Interviewer: The target is a DNA base-flipping protein, and the sequence may cover only one domain of it.
Target sequence: MQEFILHETNKSQFWLVLKQILSTGKRWRIKISEYREKRSLPQNSLMWKWNTEIADQLSATGVDRFTDEEVHEWLKDMYCPATPVTVFGMTRYVKSTRQLDIGEMHKYLTDIDQWAHQKGLRLTIPDNCEYLDLKRRQEE
Starting nanobody: QVQLQESGGGLVQPGGSLRLSCAASGSISRFFAMGWYRQPPGKQREWVATIFRSGLIFYADSVKGRFAISRDNAKNTVYLQMNDLKPEDTAVYYCNAARRGISSWGQGTQVTVSS

Backbone model:
């Protein structure tokens, strides 16, 4: 699939690309989305990586197989803050990592990291991830 | 849906002991993890201990060596033996059971450690 990153300085090139594909006589579908530089591994992706790593290590006893979804539910019970949600005019508190902002998610991951370290579980921290970026900023 | 009911709370002097029980309305053998949490007065609920389906156990550092979690699958019951109780252990204690996509909580039992 071909990609063109459009900006003010290259719009003439874009017009040339359009002229070329139209000259084929074919009909084309064009999808446009905002371009963003490739970012470091997001907090959510790291969370699921750790859920899998914990599940695998807990499963290493050999008898039971645990899943990352089971670990996720358990870790939310331990460390995920409850957030208010209005349902039929009443406030309910739910534990959902989707409801966490960047800072709350960082605290959640930090709690998991500290816990895992204390209990002798190994978690991988990729060199290029948001968690490591935020951790470095806090230490500066 | 499993229902959990705690019992065994009460008033105890520092240094004393209590045994909490958590009776489940159904089989507990399928839950990935069962455990105990507590909510001290004016504070958020905090993790105390977990026992996994495999029998592996973890404790919070603040209770390690003083508390013991166990379970009896035949009775569908989880226990928390609490020894050498301190005023800081005063809280409502909640039983918890977790599996894929499901988290069950009891109503809580009050433990008060007071001189």
């Amino acid at each position: 699939m071909q990609e063109f990153i459009l900006h003010e300085t290259n719009k003439s090139q874009f017009w040339l690309v359009l002229k070329q594909i139209l000259s084929t006589g074919k009909r084309w579908r064009i999808k446009i989305s905002e371009y963003r530089e490739k970012r470091s591994l997001p907090q959510n992706s790291l969370m699921w990586k750790w859920n899998t790593e914990i599940a695998d290590q807990l499963s290493a006893t050999g008898v039971d197989r645990f899943t990352d979804e089971e670990v996720h539910e358990w870790l939310k019970d331990m460390y995920c803050p409850a957030t208010p949600v209005t349902v039929f005019g009443m406030t309910r508190y739910v534990k959902s990592t989707r409801q966490l902002d960047i800072g709350e998610m960082h605290k959640y991951l930090t709690d998991i990291d500290q816990w895992a370290h204390q209990k002798g579980l190994r978690l991988t921290i990729p060199d290029n991830c948001e968690y490591l970026d935020l951790k470095r900023r806090q230490e500066e | 849906q499993v229902q959990l009911q705690e019992s065994g709370g009460g008033l105890v002097q520092p240094g004393g002991s209590l045994r909490l029980s958590c009776a489940a309305s159904g089989s507990i053998s399928r839950f990935f993890a069962m455990g105990w949490y507590r909510q001290p007065p004016g504070k958020q609920r905090e993790w105390v201990a977990t026992i996994f389906r495999s029998g592996l156990i973890f404790y919070a550092d603040s209770v390690k060596g003083r508390f013991a979690i166990s379970r009896d699958n035949a009775k569908n019951t989880v226990y928390l033996q609490m020894n050498d109780l301190k005023p800081e252990d005063t809280a409502v204690y909640y039983c918890n059971a977790a599996r894929r996509g499901i988290s069950s909580w009891g109503q809580g039992t009050q433990v008060t450690v007071s001189s």
Every effect on binding discussed here comes from a structure prediction model, not from a laboratory experiment. Take the first mutant, Asn96→Tyr. Does it strengthen the binding of the nanobody to the target?

Designer: Counting straight along the chain, Asn96 sits in CDR3, where its side chain hydrogen-bonds to Asp77 on a target helix. The swap trades a small polar group for a large aromatic one. No, predicted binding gets much weaker. The model can't place Tyr96 with any confidence, so there are no new contacts to read. The likely problem is size: a bulky ring has to fit where a small side chain sat.

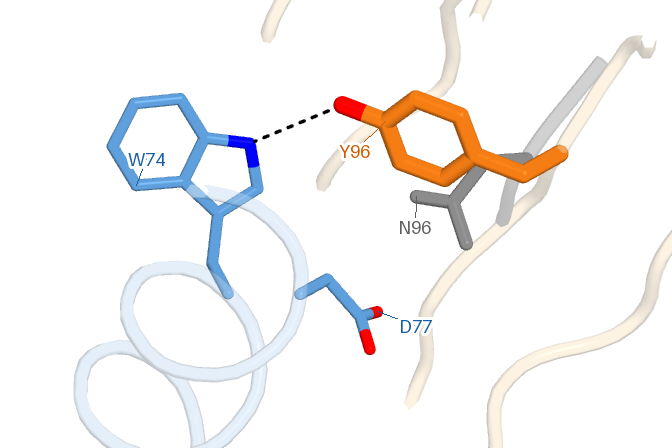
Asn96→Tyr in CDR3, shown with the target's Trp74 and Asp77; the old side chain is gray, the new one orange and the target's residues blue. In every panel, a dashed line is a polar contact in that particular model; the text follows the consensus of the predictions, so the two can differ.

Interviewer: So the starting design is still the incumbent. Next is Ala33→Glu. Does it damage binding to the target?

Designer: Ala33 is in CDR1, and its small side chain rests against the target's Trp74. Glutamate is longer and negatively charged. It does damage binding: the prediction falls a long way. The model again finds no trustworthy placement for the new residue. My inference is that a charged group is a poor partner for the face of an aromatic ring, and this one is also bigger than what it replaces.

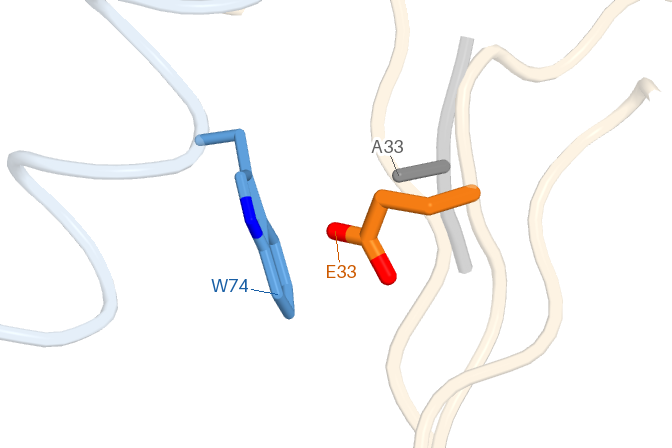
Ala33→Glu in CDR1, shown with the target's Trp74.

Interviewer: The incumbent stays put, then. Back to position 96 with Asn96→Asp, which is nearly the same size. Is this mutant worse at binding than the incumbent?

Designer: The old residue is the same asparagine, hydrogen-bonded to the target's Asp77. Aspartate keeps the shape but brings a negative charge. Yes, it is predicted to be worse, and by a large margin. Asp96 has no reliable position in the model. The probable reason is repulsion, since two acidic side chains would now face each other.

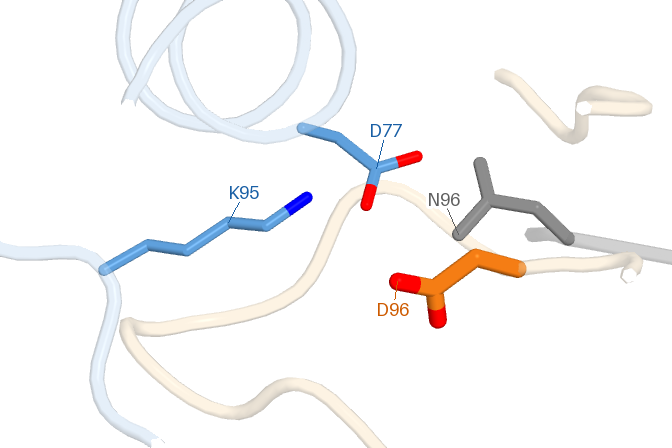
Asn96→Asp in CDR3, shown with the target's Asp77 and Lys95.

Interviewer: Asn96 remains. Now Ser54→Gly, in CDR2. Should I prioritize it when choosing which binders to make?

Designer: Ser54 packs against Phe66, in a loop of the target. Glycine removes the side chain altogether. Yes, prioritize it: predicted binding improves, and this mutant becomes the incumbent. The contacts don't explain why. Gly54 only grazes the target's Val63 and Asp64, and over in CDR3 Ser103 no longer packs on the target's Glu73. Perhaps the smaller residue relieves some crowding near the loop, but that is a guess.

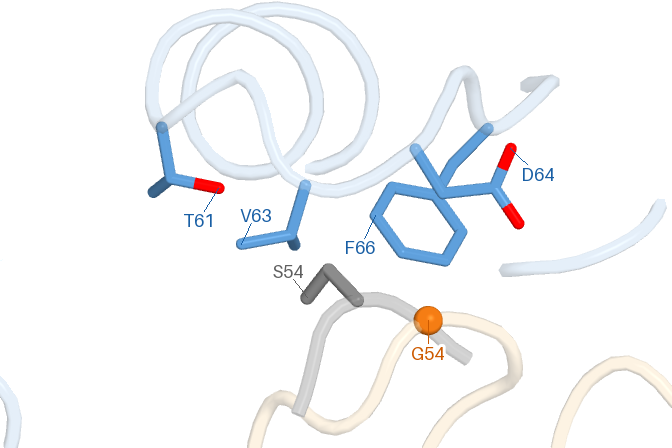
Ser54→Gly in CDR2, shown with the target's Thr61, Val63, Asp64 and Phe66.

Interviewer: With Gly54 carried forward, consider Thr50→Tyr. In which direction does it shift affinity for the target?

Designer: Thr50, also in CDR2, both hydrogen-bonds to the target's Trp74 and packs against it. Tyrosine keeps a hydroxyl but adds a whole ring. Downward, and steeply, according to the prediction. Tyr50 can't be placed with confidence, so its contacts are unknown. Size is the likeliest culprit, because a compact residue already in close contact leaves little room for a ring.

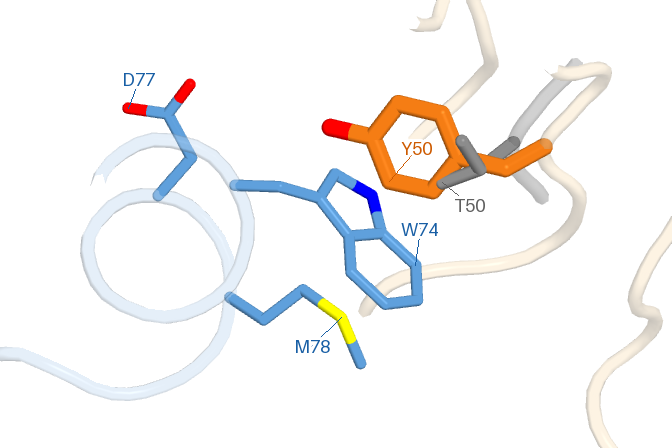
Thr50→Tyr in CDR2, shown with the target's Trp74, Asp77 and Met78.

Interviewer: Thr50 stays. Does Phe58→Trp strengthen the binding?

Designer: Phe58 lies at the far end of CDR2, packed among the target's Leu58, Trp74, Trp115 and Lys119. Tryptophan is a larger aromatic. No, predicted binding gets weaker. Trp58 still packs on Leu58, Trp74 and Trp115, but it gives up Lys119 and picks up Leu121. The bigger ring system probably can't settle in the space the phenylalanine used.

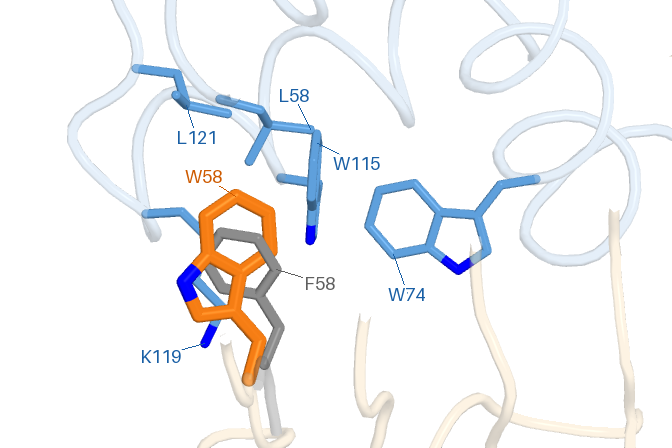
Phe58→Trp in CDR2, shown with the target's Leu58, Trp74, Trp115, Lys119 and Leu121.

Interviewer: Phe58 is retained for now. What about Ser103→Thr: does that damage binding?

Designer: Ser103 is in CDR3 and hydrogen-bonds to the target's Asp77. Threonine has the same hydroxyl plus one methyl group. It does damage binding, and the predicted loss is large. Thr103 packs on Asp77 but no longer hydrogen-bonds to it. Elsewhere, Ala33 loses its packing on the target's Trp74, and Arg100 loses its packing on Glu69. The extra methyl may be enough to disturb a tight fit.

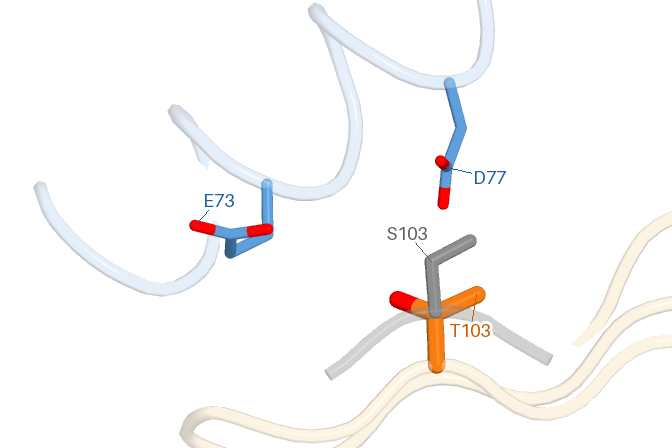
Ser103→Thr in CDR3, shown with the target's Glu73 and Asp77.

Interviewer: The incumbent is unchanged. Now a double mutant, Arg30→Ser + Phe58→Met. Is it worse than the incumbent?

Designer: Arg30, in CDR1, has no steady contact with the target. Phe58 has the four packing partners I described. The pair replaces a charged residue with a small polar one, and an aromatic ring with a flexible, greasy chain. No, it is predicted to be better, and both swaps carry forward. Ser30 still has no steady contact, and Met58 touches Leu58, Trp74 and Trp115 only lightly. The contacts therefore don't account for the gain, and since the swaps came together, neither can claim it.

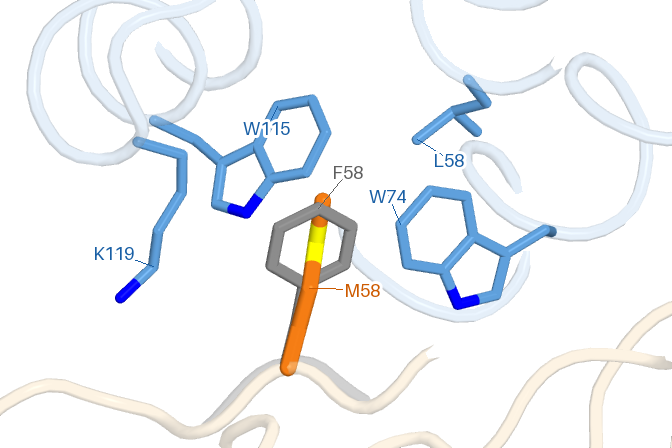
Phe58→Met in CDR2, shown with the target's Leu58, Trp74, Trp115 and Lys119.

Interviewer: The incumbent now has Ser30, Gly54 and Met58. Should I prioritize Ala98→Leu?

Designer: Ala98, in CDR3, makes only slight contact with the target's Glu73 and Asp77. Leucine is larger and just as nonpolar. Yes, prioritize it: predicted binding rises, and Leu98 joins the incumbent. It packs on Glu73 and Trp74, although Phe32 gives up its own packing on Trp74. The likely benefit is a greasy side chain that reaches the tryptophan where alanine was too short.

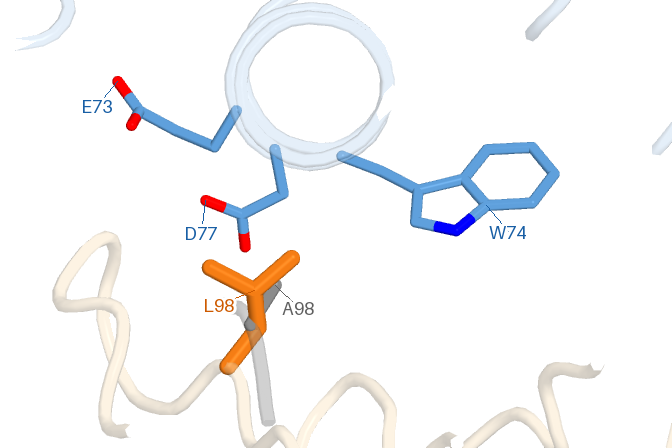
Ala98→Leu in CDR3, shown with the target's Glu73, Trp74 and Asp77.

Interviewer: Keeping Leu98, look at Phe32→Ser. Which way does affinity move?

Designer: Phe32 is in CDR1, packed on the target's Phe66 and Glu70. Serine is small and polar. Downward, the model expects. Ser32 barely reaches Glu70 and loses Phe66 entirely. That fits the loss of an aromatic, nonpolar surface that had covered the target's phenylalanine.

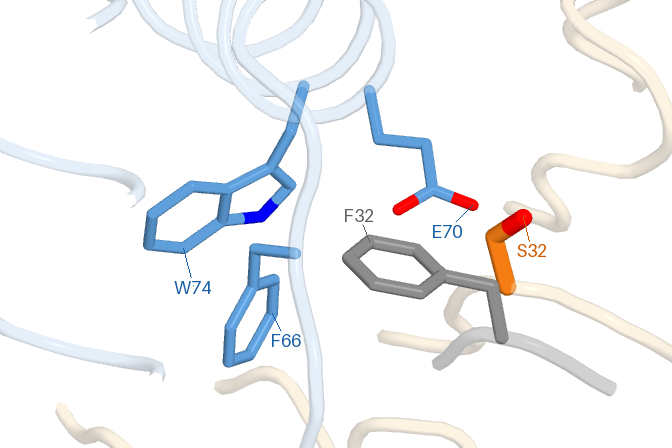
Phe32→Ser in CDR1, shown with the target's Phe66, Glu70 and Trp74.

Interviewer: Phe32 is restored. Does the pair Phe32→Glu + Leu98→Phe strengthen binding?

Designer: Phe32 has the contacts I just gave, and Leu98 packs on the target's Glu73 and Trp74. The pair puts a negative charge at 32 and an aromatic ring at 98. No, predicted binding becomes far weaker. Neither new residue has a dependable position, so the blame can't be divided. One plausible factor is that Glu32 would sit near the target's Glu70, like charge against like.

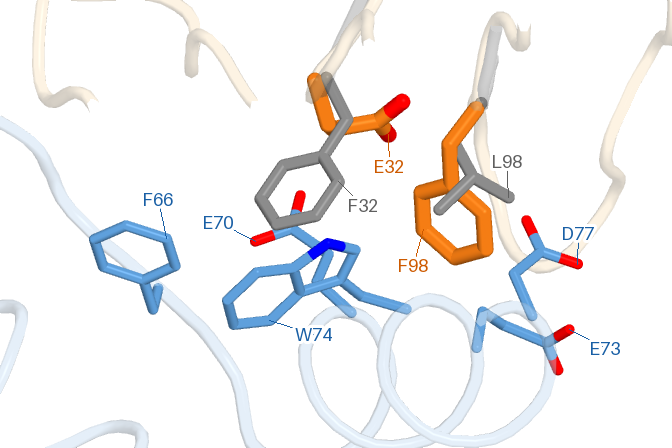
Phe32→Glu + Leu98→Phe, laid onto the earlier design's pose, with the target's Phe66, Glu70, Glu73, Trp74 and Asp77.

Interviewer: Both residues revert. Does Tyr59→Phe damage binding?

Designer: Tyr59, in CDR2, hydrogen-bonds to the target's Lys119 through its backbone, not its side chain. The swap removes only the ring's hydroxyl. It doesn't damage binding, which is predicted to stay about the same, so the incumbent keeps Tyr59. Phe59 makes the same backbone hydrogen bond. The hydroxyl probably contributes little here.

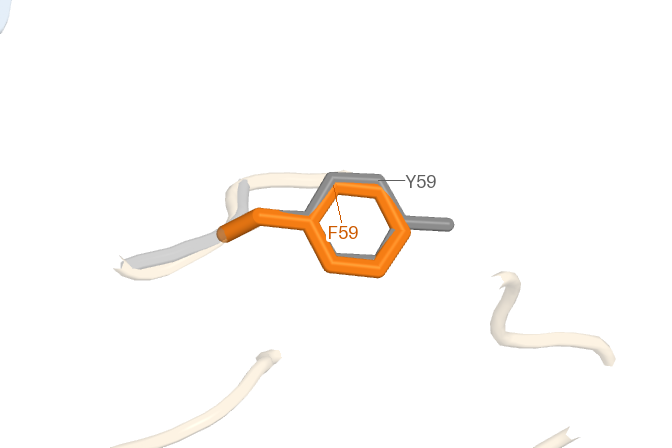
Tyr59→Phe in CDR2, with no target residue close enough to the side chain to be drawn.

Interviewer: Position 50 again, this time Thr50→Ser. Is that mutant worse than the incumbent?

Designer: Thr50 still hydrogen-bonds to and packs on the target's Trp74. Serine keeps the hydroxyl and drops a methyl. Yes, it is predicted to be worse. Ser50 keeps both contacts, so the visible changes are elsewhere in CDR2. Arg53 gains a salt bridge with the target's Asp64, while Gly55 and Leu56 lose their backbone hydrogen bonds to that residue, and Leu56 stops packing on it. The missing methyl may loosen the fit, though the contacts don't prove it.

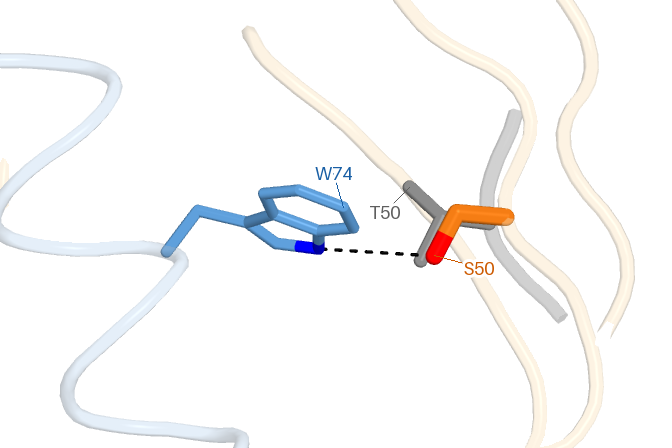
Thr50→Ser in CDR2, shown with the target's Trp74.

Interviewer: Thr50 holds its place. Should I prioritize Asn96→Lys, which offers a positive charge to Asp77?

Designer: Asn96 still has its hydrogen bond to that aspartate. Lysine is longer, and its charge is opposite to the target's. No, deprioritize it: predicted binding falls sharply. Lys96 has no confident placement either. Opposite charge evidently isn't sufficient in the model, and the longer side chain may simply not fit.

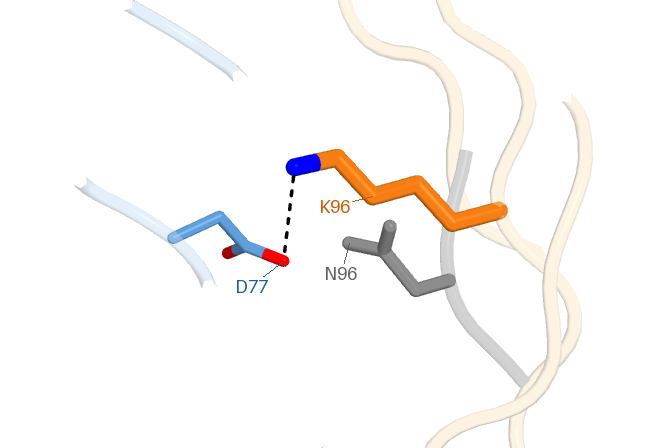
Asn96→Lys in CDR3, shown with the target's Asp77.

Interviewer: Asn96 stays. Next, Arg53→Gln + Leu56→Lys. Which direction does affinity take?

Designer: Both are in CDR2. Arg53 forms a salt bridge with the target's Glu70, and its side chain hydrogen-bonds to the backbone of Arg65. Leu56 packs on Val63, Asp64 and Phe66, with a backbone hydrogen bond to Asp64. Downward, and far, in the prediction. Gln53 only brushes Asp64. Lys56 keeps its backbone bond and its packing on Phe66 and gains a hydrogen bond to Thr61, but Gly55 loses its backbone bond to Asp64. Losing arginine's charge beside Glu70 probably hurts, but the two swaps can't be separated.

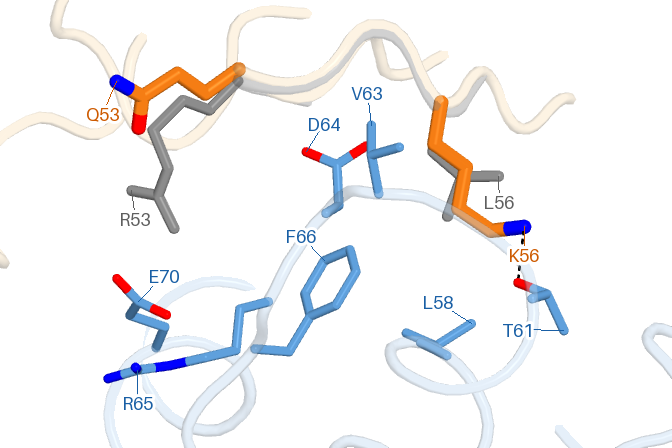
Arg53→Gln + Leu56→Lys in CDR2, shown with the target's Leu58, Thr61, Val63, Asp64, Arg65, Phe66 and Glu70.

Interviewer: Both revert. Does Thr50→Met + Leu98→His strengthen binding?

Designer: Thr50 hydrogen-bonds to and packs on the target's Trp74, and Leu98 packs on Glu73 and Trp74. No, predicted binding gets much weaker. Met50 hardly meets Trp74. His98 does well on paper, packing on Glu73, Trp74 and Asp77 and hydrogen-bonding to Asp77. Arg53 also gains contact with Asp64, but Gly54 and Gly55 lose their backbone bonds to it. Methionine can't replace threonine's hydrogen bond, which may matter, yet the pair leaves the cause open.

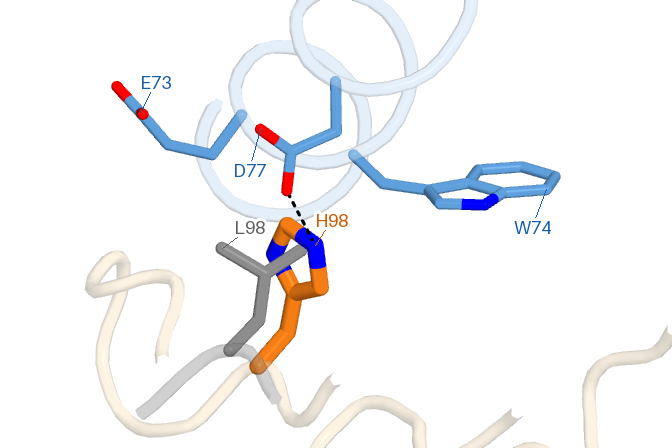
Leu98→His in CDR3, shown with the target's Glu73, Trp74 and Asp77.

Interviewer: Which design is best overall, then?

Designer: The incumbent that has stood since Ala98→Leu. It combines Arg30→Ser, Ser54→Gly, Phe58→Met and Ala98→Leu, and it is predicted to bind far better than the starting design.
Final design: QVQLQESGGGLVQPGGSLRLSCAASGSISSFFAMGWYRQPPGKQREWVATIFRGGLIMYADSVKGRFAISRDNAKNTVYLQMNDLKPEDTAVYYCNALRRGISSWGQGTQVTVSS

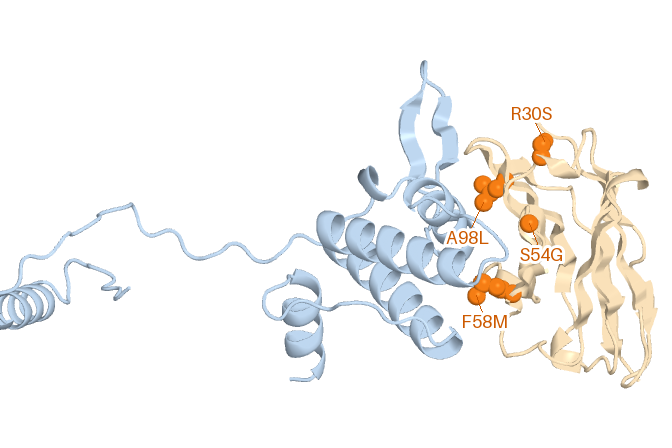
The whole final complex, with the target in pale blue, the binder in pale orange and the side chains that differ from the start as orange spheres.

Interviewer: What does this target want from a binder?

Designer: The predictions favor a snug, mostly nonpolar surface around the target's Trp74, framed by a few exact polar contacts. Position 96 needs asparagine: larger, acidic and basic replacements all fail badly in the model. Position 103 favors serine over even threonine. Both face Asp77, so small, neutral hydrogen-bonding side chains look right there.

Against Trp74, position 50 favors threonine; serine is predicted to be worse and tyrosine much worse, while methionine was tried only alongside another swap. Position 33 should avoid glutamate. Position 98 gains from leucine over alanine, but phenylalanine and histidine there remain unresolved, because each came with a second swap. At 58, tryptophan looks too large, and methionine is promising though never tested apart from Ser30.

Toward the target's loop, keep an aromatic at 32 to cover Phe66, and glycine at 54. Keeping Arg53 near Glu70 and Leu56 against the loop is sensible, though only their joint replacement was tried. Position 59 tolerates losing its hydroxyl, since its contact comes from the backbone. Above all, avoid adding bulk or charge where a small side chain already fits closely.